The starting design is a 69-residue minibinder with three helices and an abundance of arginine. It has no reliably predicted position on its target, an isochorismatase-like domain-containing protein. Every structure and every effect on binding described here is a computational judgment, not a measurement.

Target sequence: MAVLARPRPGAQNSASATPKPLPRSLAMKQALIVIDVQESFRHRPFWDDSELPAFLAQVQALIDGCRQRDIPVLQVFHVNAANDPASPFAPASGHVVALRELRIAPTAVFRKTVHSSLYARDEAGHTLHDWLLEHGVGEIIVCGIRTEQCCETTTRHASDAGFKVRFALDATLTFAMRAASGKTYTPAEIRERTELVLQDRFAQVLPAAAALAA

Starting binder sequence: VSYRYRRLFRRVLRAIRAGDDEAIAELYREVRRAYRRFRDSADNPRLRRLLRAMLRILLRAMLRRARQQ

Co-folded model of the target and the binder:
Amino acid sequence: MAVLARPRPGAQNSASATPKPLPRSLAMKQALIVIDVQESFRHRPFWDDSELPAFLAQVQALIDGCRQRDIPVLQVFHVNAANDPASPFAPASGHVVALRELRIAPTAVFRKTVHSSLYARDEAGHTLHDWLLEHGVGEIIVCGIRTEQCCETTTRHASDAGFKVRFALDATLTFAMRAASGKTYTPAEIRERTELVLQDRFAQVLPAAAALAA
Amino acid sequence: VSYRYRRLFRRVLRAIRAGDDEAIAELYREVRRAYRRFRDSADNPRLRRLLRAMLRILLRAMLRRARQQ
Repeated sequence: MAVLARPRPGAQNSASATPKPLPRSLAMKQALIVIDVQESFRHRPFWDDSELPAFLAQVQALIDGCRQRDIPVLQVFHVNAANDPASPFAPASGHVVALRELRIAPTAVFRKTVHSSLYARDEAGHTLHDWLLEHGVGEIIVCGIRTEQCCETTTRHASDAGFKVRFALDATLTFAMRAASGKTYTPAEIRERTELVLQDRFAQVLPAAAALAA
Repeated sequence: VSYRYRRLFRRVLRAIRAGDDEAIAELYREVRRAYRRFRDSADNPRLRRLLRAMLRILLRAMLRRARQQ
């Protein structure tokens, strides 16, 4: 006859409100998302390669560091859906390939026609979002082109979708932009503004050197 | 959507409501297996959407727990 206790000898279900540690099988996994680091951008009127060497050094360090840690490296390409060879983002142009300076052996490759990489699809038609869910990824590391466009959009979307985001700010590239006021904003000013709006709301914004820390 | 998978969804919702991390982990693996079985099937778009929704809410529950620690 059960006298006092609920069933479950040895399994204590009447413990305090203290949350249990997450089981090891649920340990959060990471993935690196390399966004739109592609030759197509060289053919855009706004292209400026003055920051390219520093940017590529940081992206390459992330790729290499993730490989050493068995963190998946997911490559995303932006494509023009019309496939007009006059567009450098059309696959028919031959420019939808990694920047020539980049050494990357991706775990998986995705293509998108919109800003958020979560909508990007692999050859089987599976979205990046579904890939992350299926592989138990809880945190993404964001790098690529452009800081305030696809990188920021992907970050905001991923945060709303329930992922933790590390935004590797110096592993993103952008270009000068002229406002309607006539002021030209430098890449550094744009990165500062992107950090301002993302930090502690959508992402942990940090240098690439710190993005792989536990 | 079959009766089996509607019952699975109810189990998912109960585990999340209870905050039962062990059940959440087990259900995540079960739902992932089912999703892999049906992810390429053209004949089951409603089932794929349901399984994807279950994966999403299970992963969110696990992430919420990790943030609290």

Each step mutates the parent sequence, meaning the best binder so far, and is compared with it. Mutations carry forward only when the variant becomes the new parent.

With Tyr28Phe in helix 2 and Arg52Glu in helix 3, affinity for the target will probably decrease. One mutation removes a hydroxyl and the other reverses a charge. Neither parent nor variant settles convincingly on the target, so contacts cannot tell us which matters.

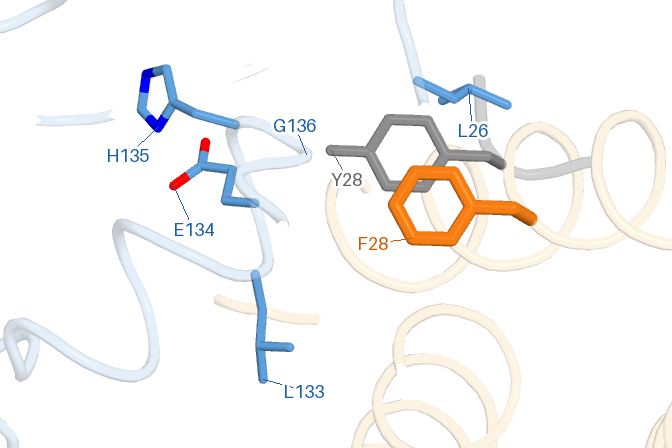
Tyr28Phe with target Leu26 and Leu133 through Gly136; in the close-ups, the old side chain is gray, the new one orange and target residues blue. The close-ups each come from a single predicted structure, whose polar contacts are dashed; the text counts only contacts that most of the models share.

Our model suggests that Asp40Tyr hinders recognition of the target. A small acid in the loop after helix 2 becomes a bulky aromatic. Aspartate often suits turns, but without a dependable pose that explanation is only a guess.

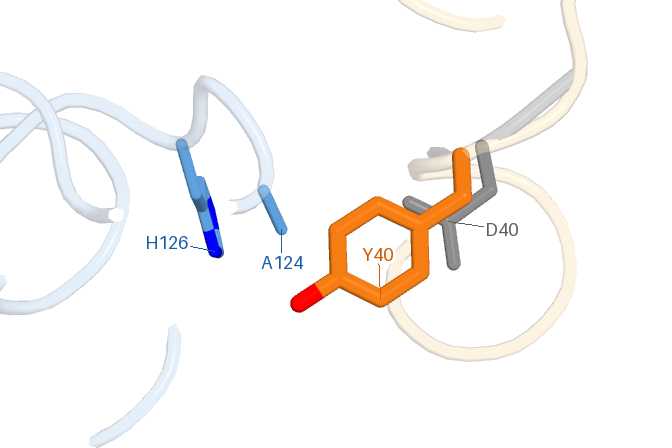
Asp40Tyr with target Ala124 and His126.

For Arg67Gln, predicted affinity is about level with the parent's. Removing this charge near the end of helix 3 leaves the binder's placement just as uncertain, and the mutation is not kept.

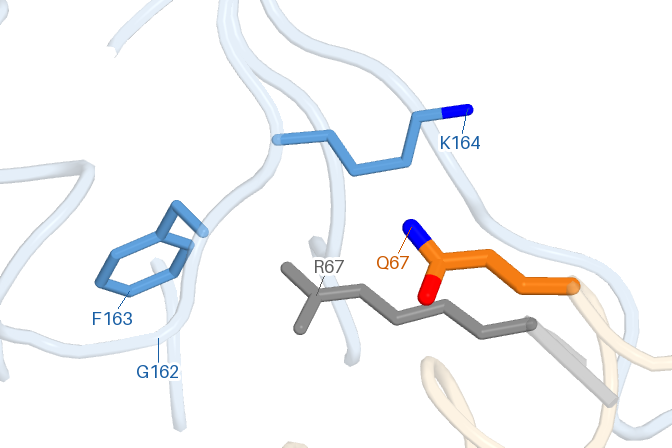
Arg67Gln with target Gly162, Phe163 and Lys164.

The variant with Arg32Asp and Arg52Met is predicted to engage the target less strongly than the parent. Helix 2 takes a charge reversal, while helix 3 trades a charge for a nonpolar chain. There are no trustworthy contacts to separate their effects.

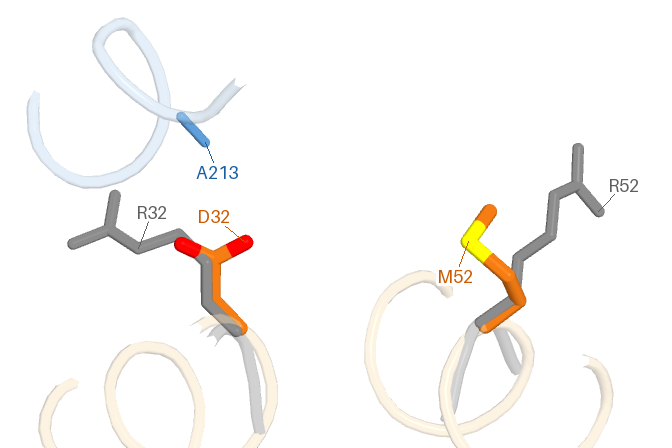
Arg52Met and Arg32Asp with target Ala213, the old binder laid onto the new pose.

Carrying Arg36Glu, the binder is expected to be impaired in binding. Once more an arginine becomes an acid, here on helix 2. This hints that positive charge is useful, although the pose remains unresolved.

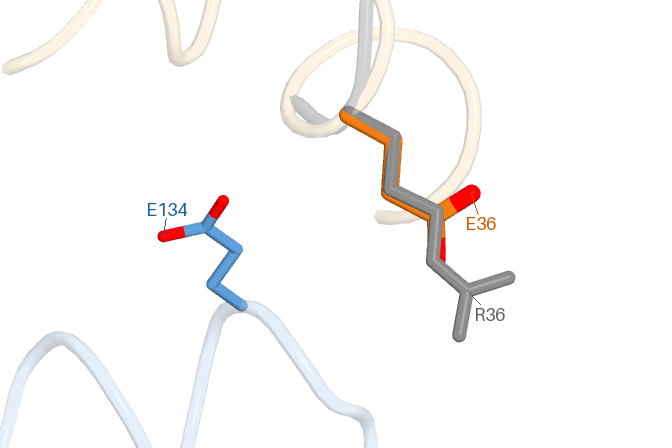
Arg36Glu with target Glu134, the old binder laid onto the new pose.

Next comes the binder with Asp21Leu and Tyr28Phe, which underperforms the parent in modelled binding. Both mutations strip polar groups from helix 2, and no clear pose emerges. Tyr28Phe has now appeared in two losses, each time with a companion that could be responsible.

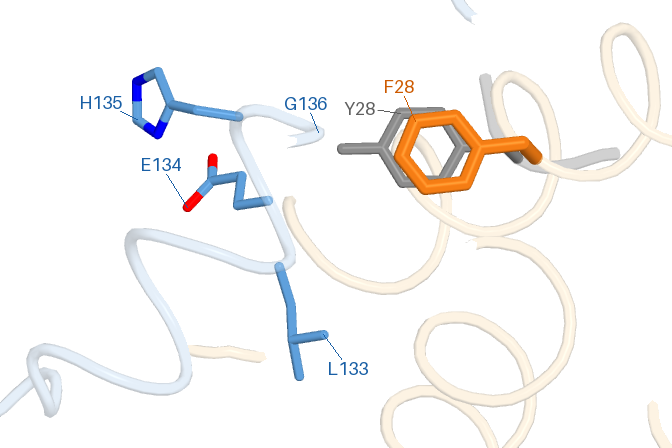
Tyr28Phe with target Leu133, Glu134, His135 and Gly136.

With Ala25Val, predicted affinity stays about where it is. Valine adds a little nonpolar bulk to helix 2, but the binder still finds no definite site. The starting design remains the parent sequence.

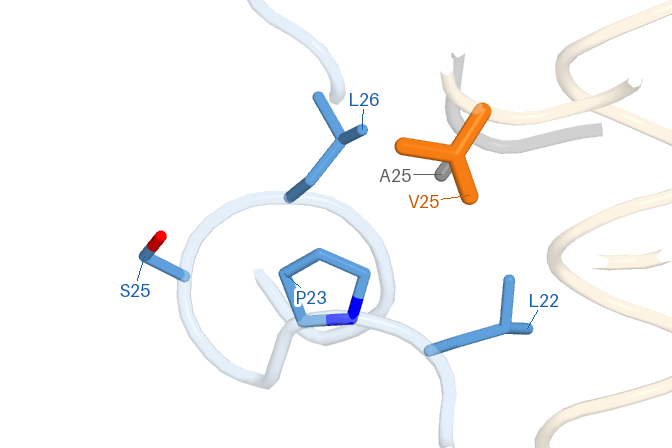
Ala25Val with target Leu22, Pro23, Ser25 and Leu26.

The model suggests that Arg39Phe weakens recognition. A flexible, positive side chain at the end of helix 2 becomes a neutral ring. With both placements uncertain, contacts offer no explanation.

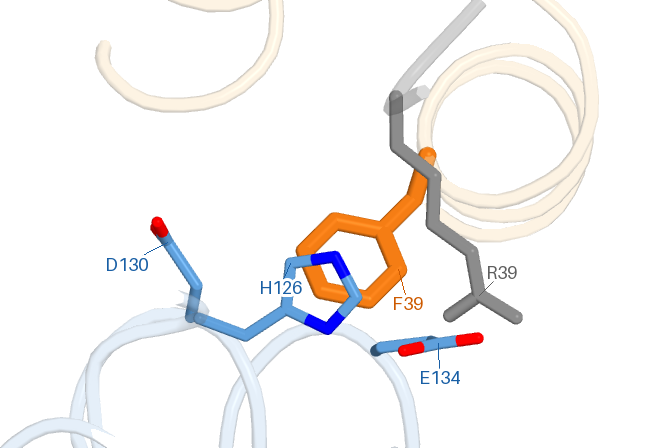
Arg39Phe with target His126, Asp130 and Glu134.

Arg56Lys gives a predicted gain in affinity, and this variant becomes the parent sequence. The binder now has a credible pose, in which Lys56 on helix 3 rests against target Leu133. Lysine keeps the charge but lacks arginine's broad tip, so it may fit more easily beside a leucine, though there are no earlier contacts to compare.

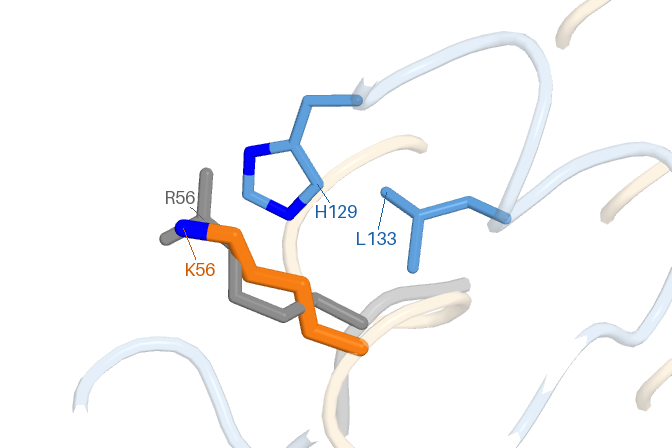
Arg56Lys with target His129 and Leu133.

The Arg39Asp variant is predicted to engage the target far less strongly than the parent. Binder Arg39 lies against target His126 and Glu134, forming a salt bridge with the latter. Aspartate would put like charges together there, which plausibly explains why the binder loses its defined pose altogether.

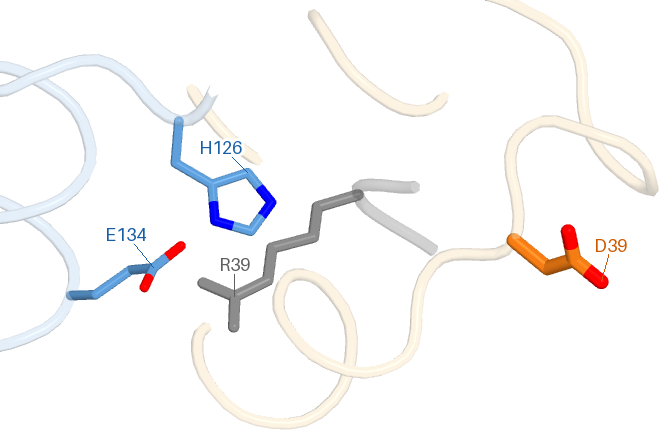
Arg39Asp with target His126 and Glu134, the variant laid onto the parent's pose.

Carrying Ala25Val and Leu63Val, the binder is greatly improved in predicted binding, and both mutations join the parent sequence. Binder Ala25 only grazes target Leu26, whereas Val25 nestles against both Pro23 and Leu26. On helix 3, Leu63 skims target Gly138 and Gly162, whereas the shorter Val63 sits against Gly138. Binder Leu59 also gains contact with target Val137 and Phe163, suggesting that the helix seats more closely. Ala25Val made little difference before there was a pose, and the credit here cannot be divided.

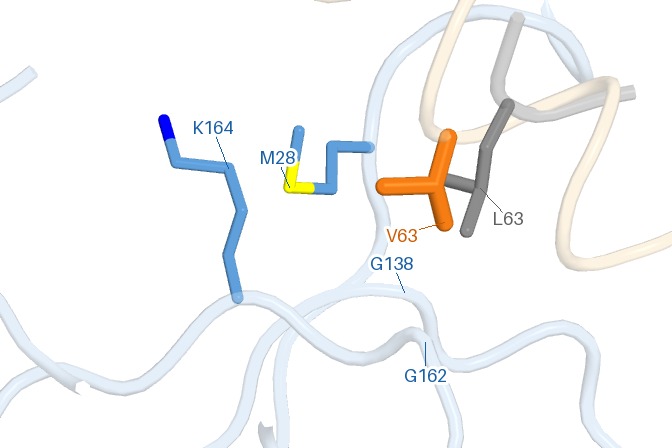
Leu63Val with target Met28, Gly138, Gly162 and Lys164.

Our model suggests that Asp20Glu, Asp40Lys and Arg60Glu together hinder recognition. Binder loop position 20 makes no lasting contact in either form. Asp40 hydrogen-bonds to target His126, which Lys40 merely brushes. On helix 3, Arg60 donates a hydrogen bond to the backbone of target Ala161; Glu60 cannot, and leans on target Gly162 instead. Binder Leu59 also loses target Phe163, so several losses may contribute.

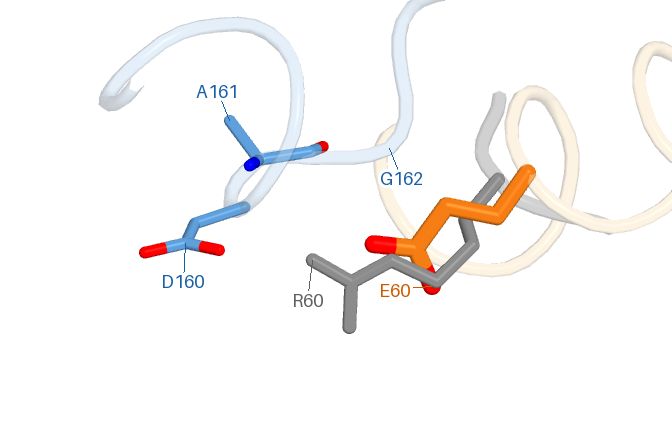
Arg60Glu with target Asp160, Ala161 and Gly162.

With Val63Thr, affinity is expected to fall sharply. The pose shifts, and Thr63 lies against target Lys164 instead of Gly138. Threonine has nearly valine's shape, with a hydroxyl replacing one methyl, so the likely problem is a polar group in a spot that favors nonpolar packing.

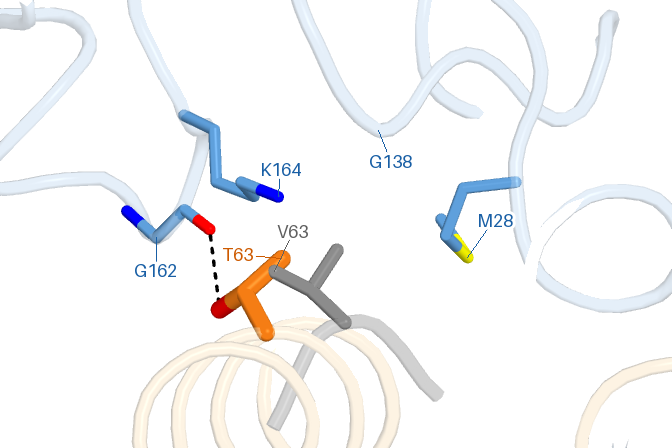
Val63Thr with target Met28, Gly138, Gly162 and Lys164.

The model suggests that Tyr35Asn with Arg36Lys severely hinders recognition. In the parent's helix 2, Tyr35 lightly touches target Asp130 and Glu134, and Arg36 presses against Glu134. The variant can no longer be placed reliably. Its net charge is unchanged, so side-chain reach and shape probably matter at one or both positions.

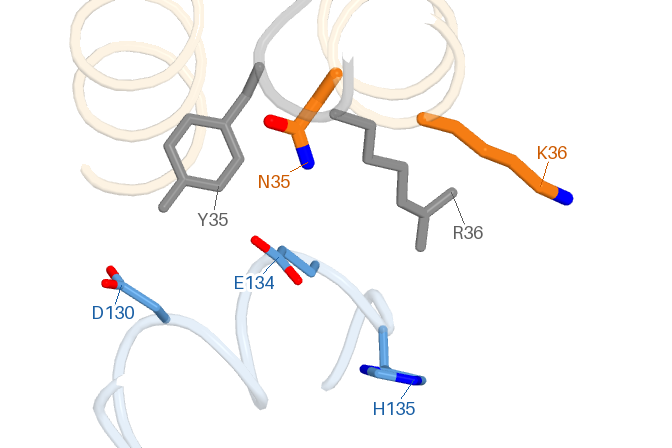
Tyr35Asn and Arg36Lys with target Asp130, Glu134 and His135.

Combining Tyr35Arg, Arg60Tyr and Arg67Tyr gives a large predicted loss of affinity. Several contacts look attractive: Arg35 forms salt bridges with target Asp130 and Glu134, Tyr67 keeps target Lys164 and adds Met28, and binder Leu55 reaches target Glu134. However, Tyr60 exchanges the backbone hydrogen bond to target Ala161 for contact with Gly162, and binder Leu59 loses target Val137. These changes do not readily explain so large a drop, a reminder that new salt bridges guarantee nothing.

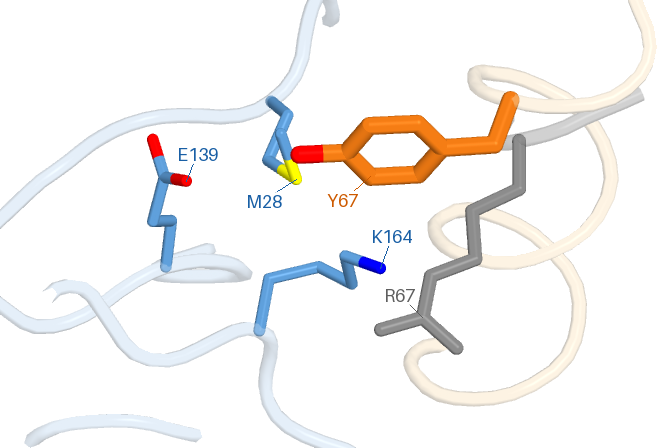
Arg67Tyr with target Met28, Glu139 and Lys164.

The variant with Arg17Asp and Val63Ile is predicted to engage the target about as strongly as the parent, and is not kept. Position 17, on helix 1, has no persistent target contact either way. Ile63 rests on target Gly138 just as valine does, consistent with a preference for nonpolar side chains that branch close to the backbone.

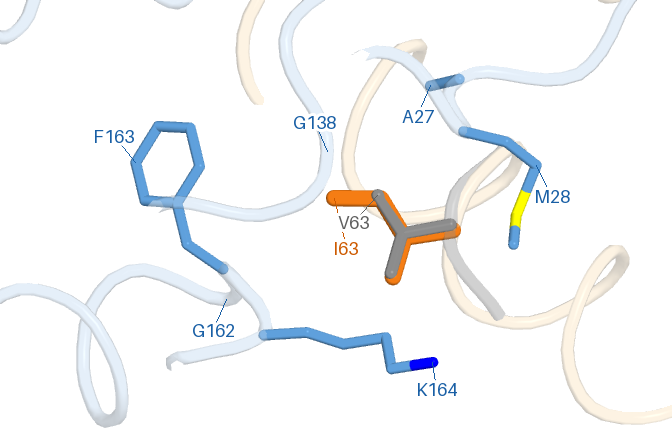
Val63Ile with target Met28, Gly138, Gly162, Phe163 and Lys164.

Carrying Val25Ala and Tyr28Phe, the binder is impaired in computed binding. Ala25 gives up target Pro23 and scarcely reaches Leu26. Phe28 still lies on target Gly136, but lacks the hydroxyl through which Tyr28 hydrogen-bonds to the backbone of target Leu133, Glu134 and Gly136. Either loss could account for the result.

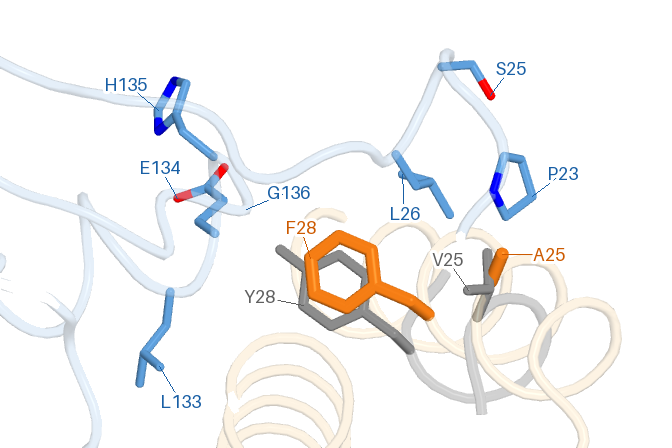
Tyr28Phe and Val25Ala with target Pro23, Leu26, Leu133, Glu134 and Gly136.

Next comes the binder with Leu59His, Ala66Glu and Arg67Glu, all on helix 3, which outperforms the parent in modelled binding and replaces it. Leu59 contacts target Leu133, Gly136, Val137 and Phe163; His59 keeps the packing against Leu133 and Phe163 and hydrogen-bonds to the Val137 backbone. Ala66 hardly reaches target Leu26 and Met28, whereas Glu66 lies along Met28 and hydrogen-bonds to its backbone. Position 67 stays against target Lys164, now with a complementary charge, though no salt bridge appears.

Elsewhere, binder Arg29 gains a hydrogen bond to target Ser25, and binder Tyr35 gains packing and a hydrogen bond with target Asp130. Binder Arg60 loses its bond to target Ala161, which therefore seems dispensable. The new polar contacts may explain the gain, but no single mutation can claim it.

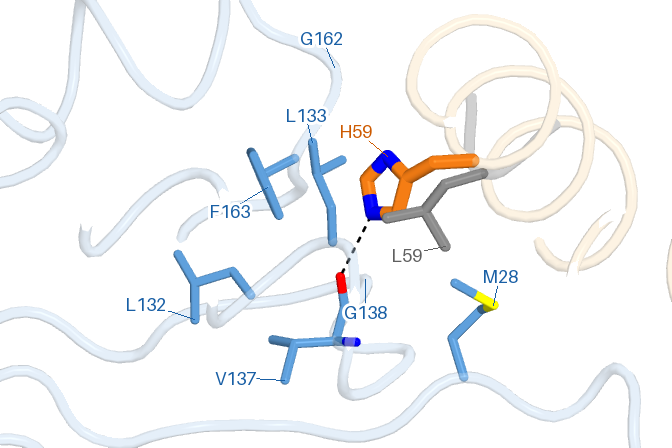
Leu59His with target Met28, Leu133, Val137, Gly138 and Phe163.

This variant is the best design overall, with a confidently modelled interface and far better predicted binding than the start. It carries Ala25Val, Arg56Lys, Leu59His, Leu63Val, Ala66Glu and Arg67Glu.

Final binder sequence: VSYRYRRLFRRVLRAIRAGDDEAIVELYREVRRAYRRFRDSADNPRLRRLLRAMLKILHRAMVRREEQQ

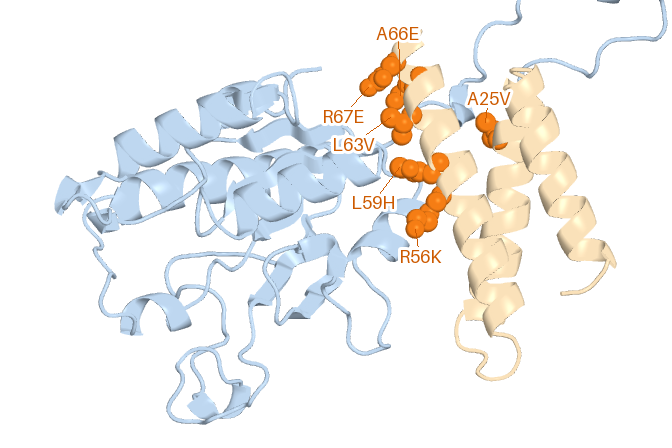
The final complex, with the target pale blue, the binder pale orange and side chains that differ from the start as orange spheres.

The predictions favor a binder that meets this target with helices 2 and 3. The target's acidic Asp130 and Glu134 call for long positive side chains and hydrogen-bond donors, supplied by binder Arg32, Tyr35, Arg36, Arg39 and Arg52. Nearby, binder Asp40 hydrogen-bonds to target His126.

The target's nonpolar surfaces favor a close fit: binder Val25 against target Pro23 and Leu26, binder Met62 against target Leu26 and Met28, and binder Leu55 and Lys56 against target Leu133. Lysine is preferred to arginine at 56. Binder position 63, which ends up beside target Lys164 along with binder Glu67, favors valine and appears to tolerate isoleucine. Exposed target backbone suits side chains that can reach it with a hydrogen bond, as binder Tyr28, His59 and Glu66 do.

The clearest things to avoid, each tested alone, are aspartate or phenylalanine at binder position 39, glutamate at 36, tyrosine at 40 and threonine at 63. With less certainty, because the mutations came in groups, the predictions also discourage shrinking Val25, removing the Tyr28 hydroxyl, and replacing Arg32, Tyr35 or Arg52.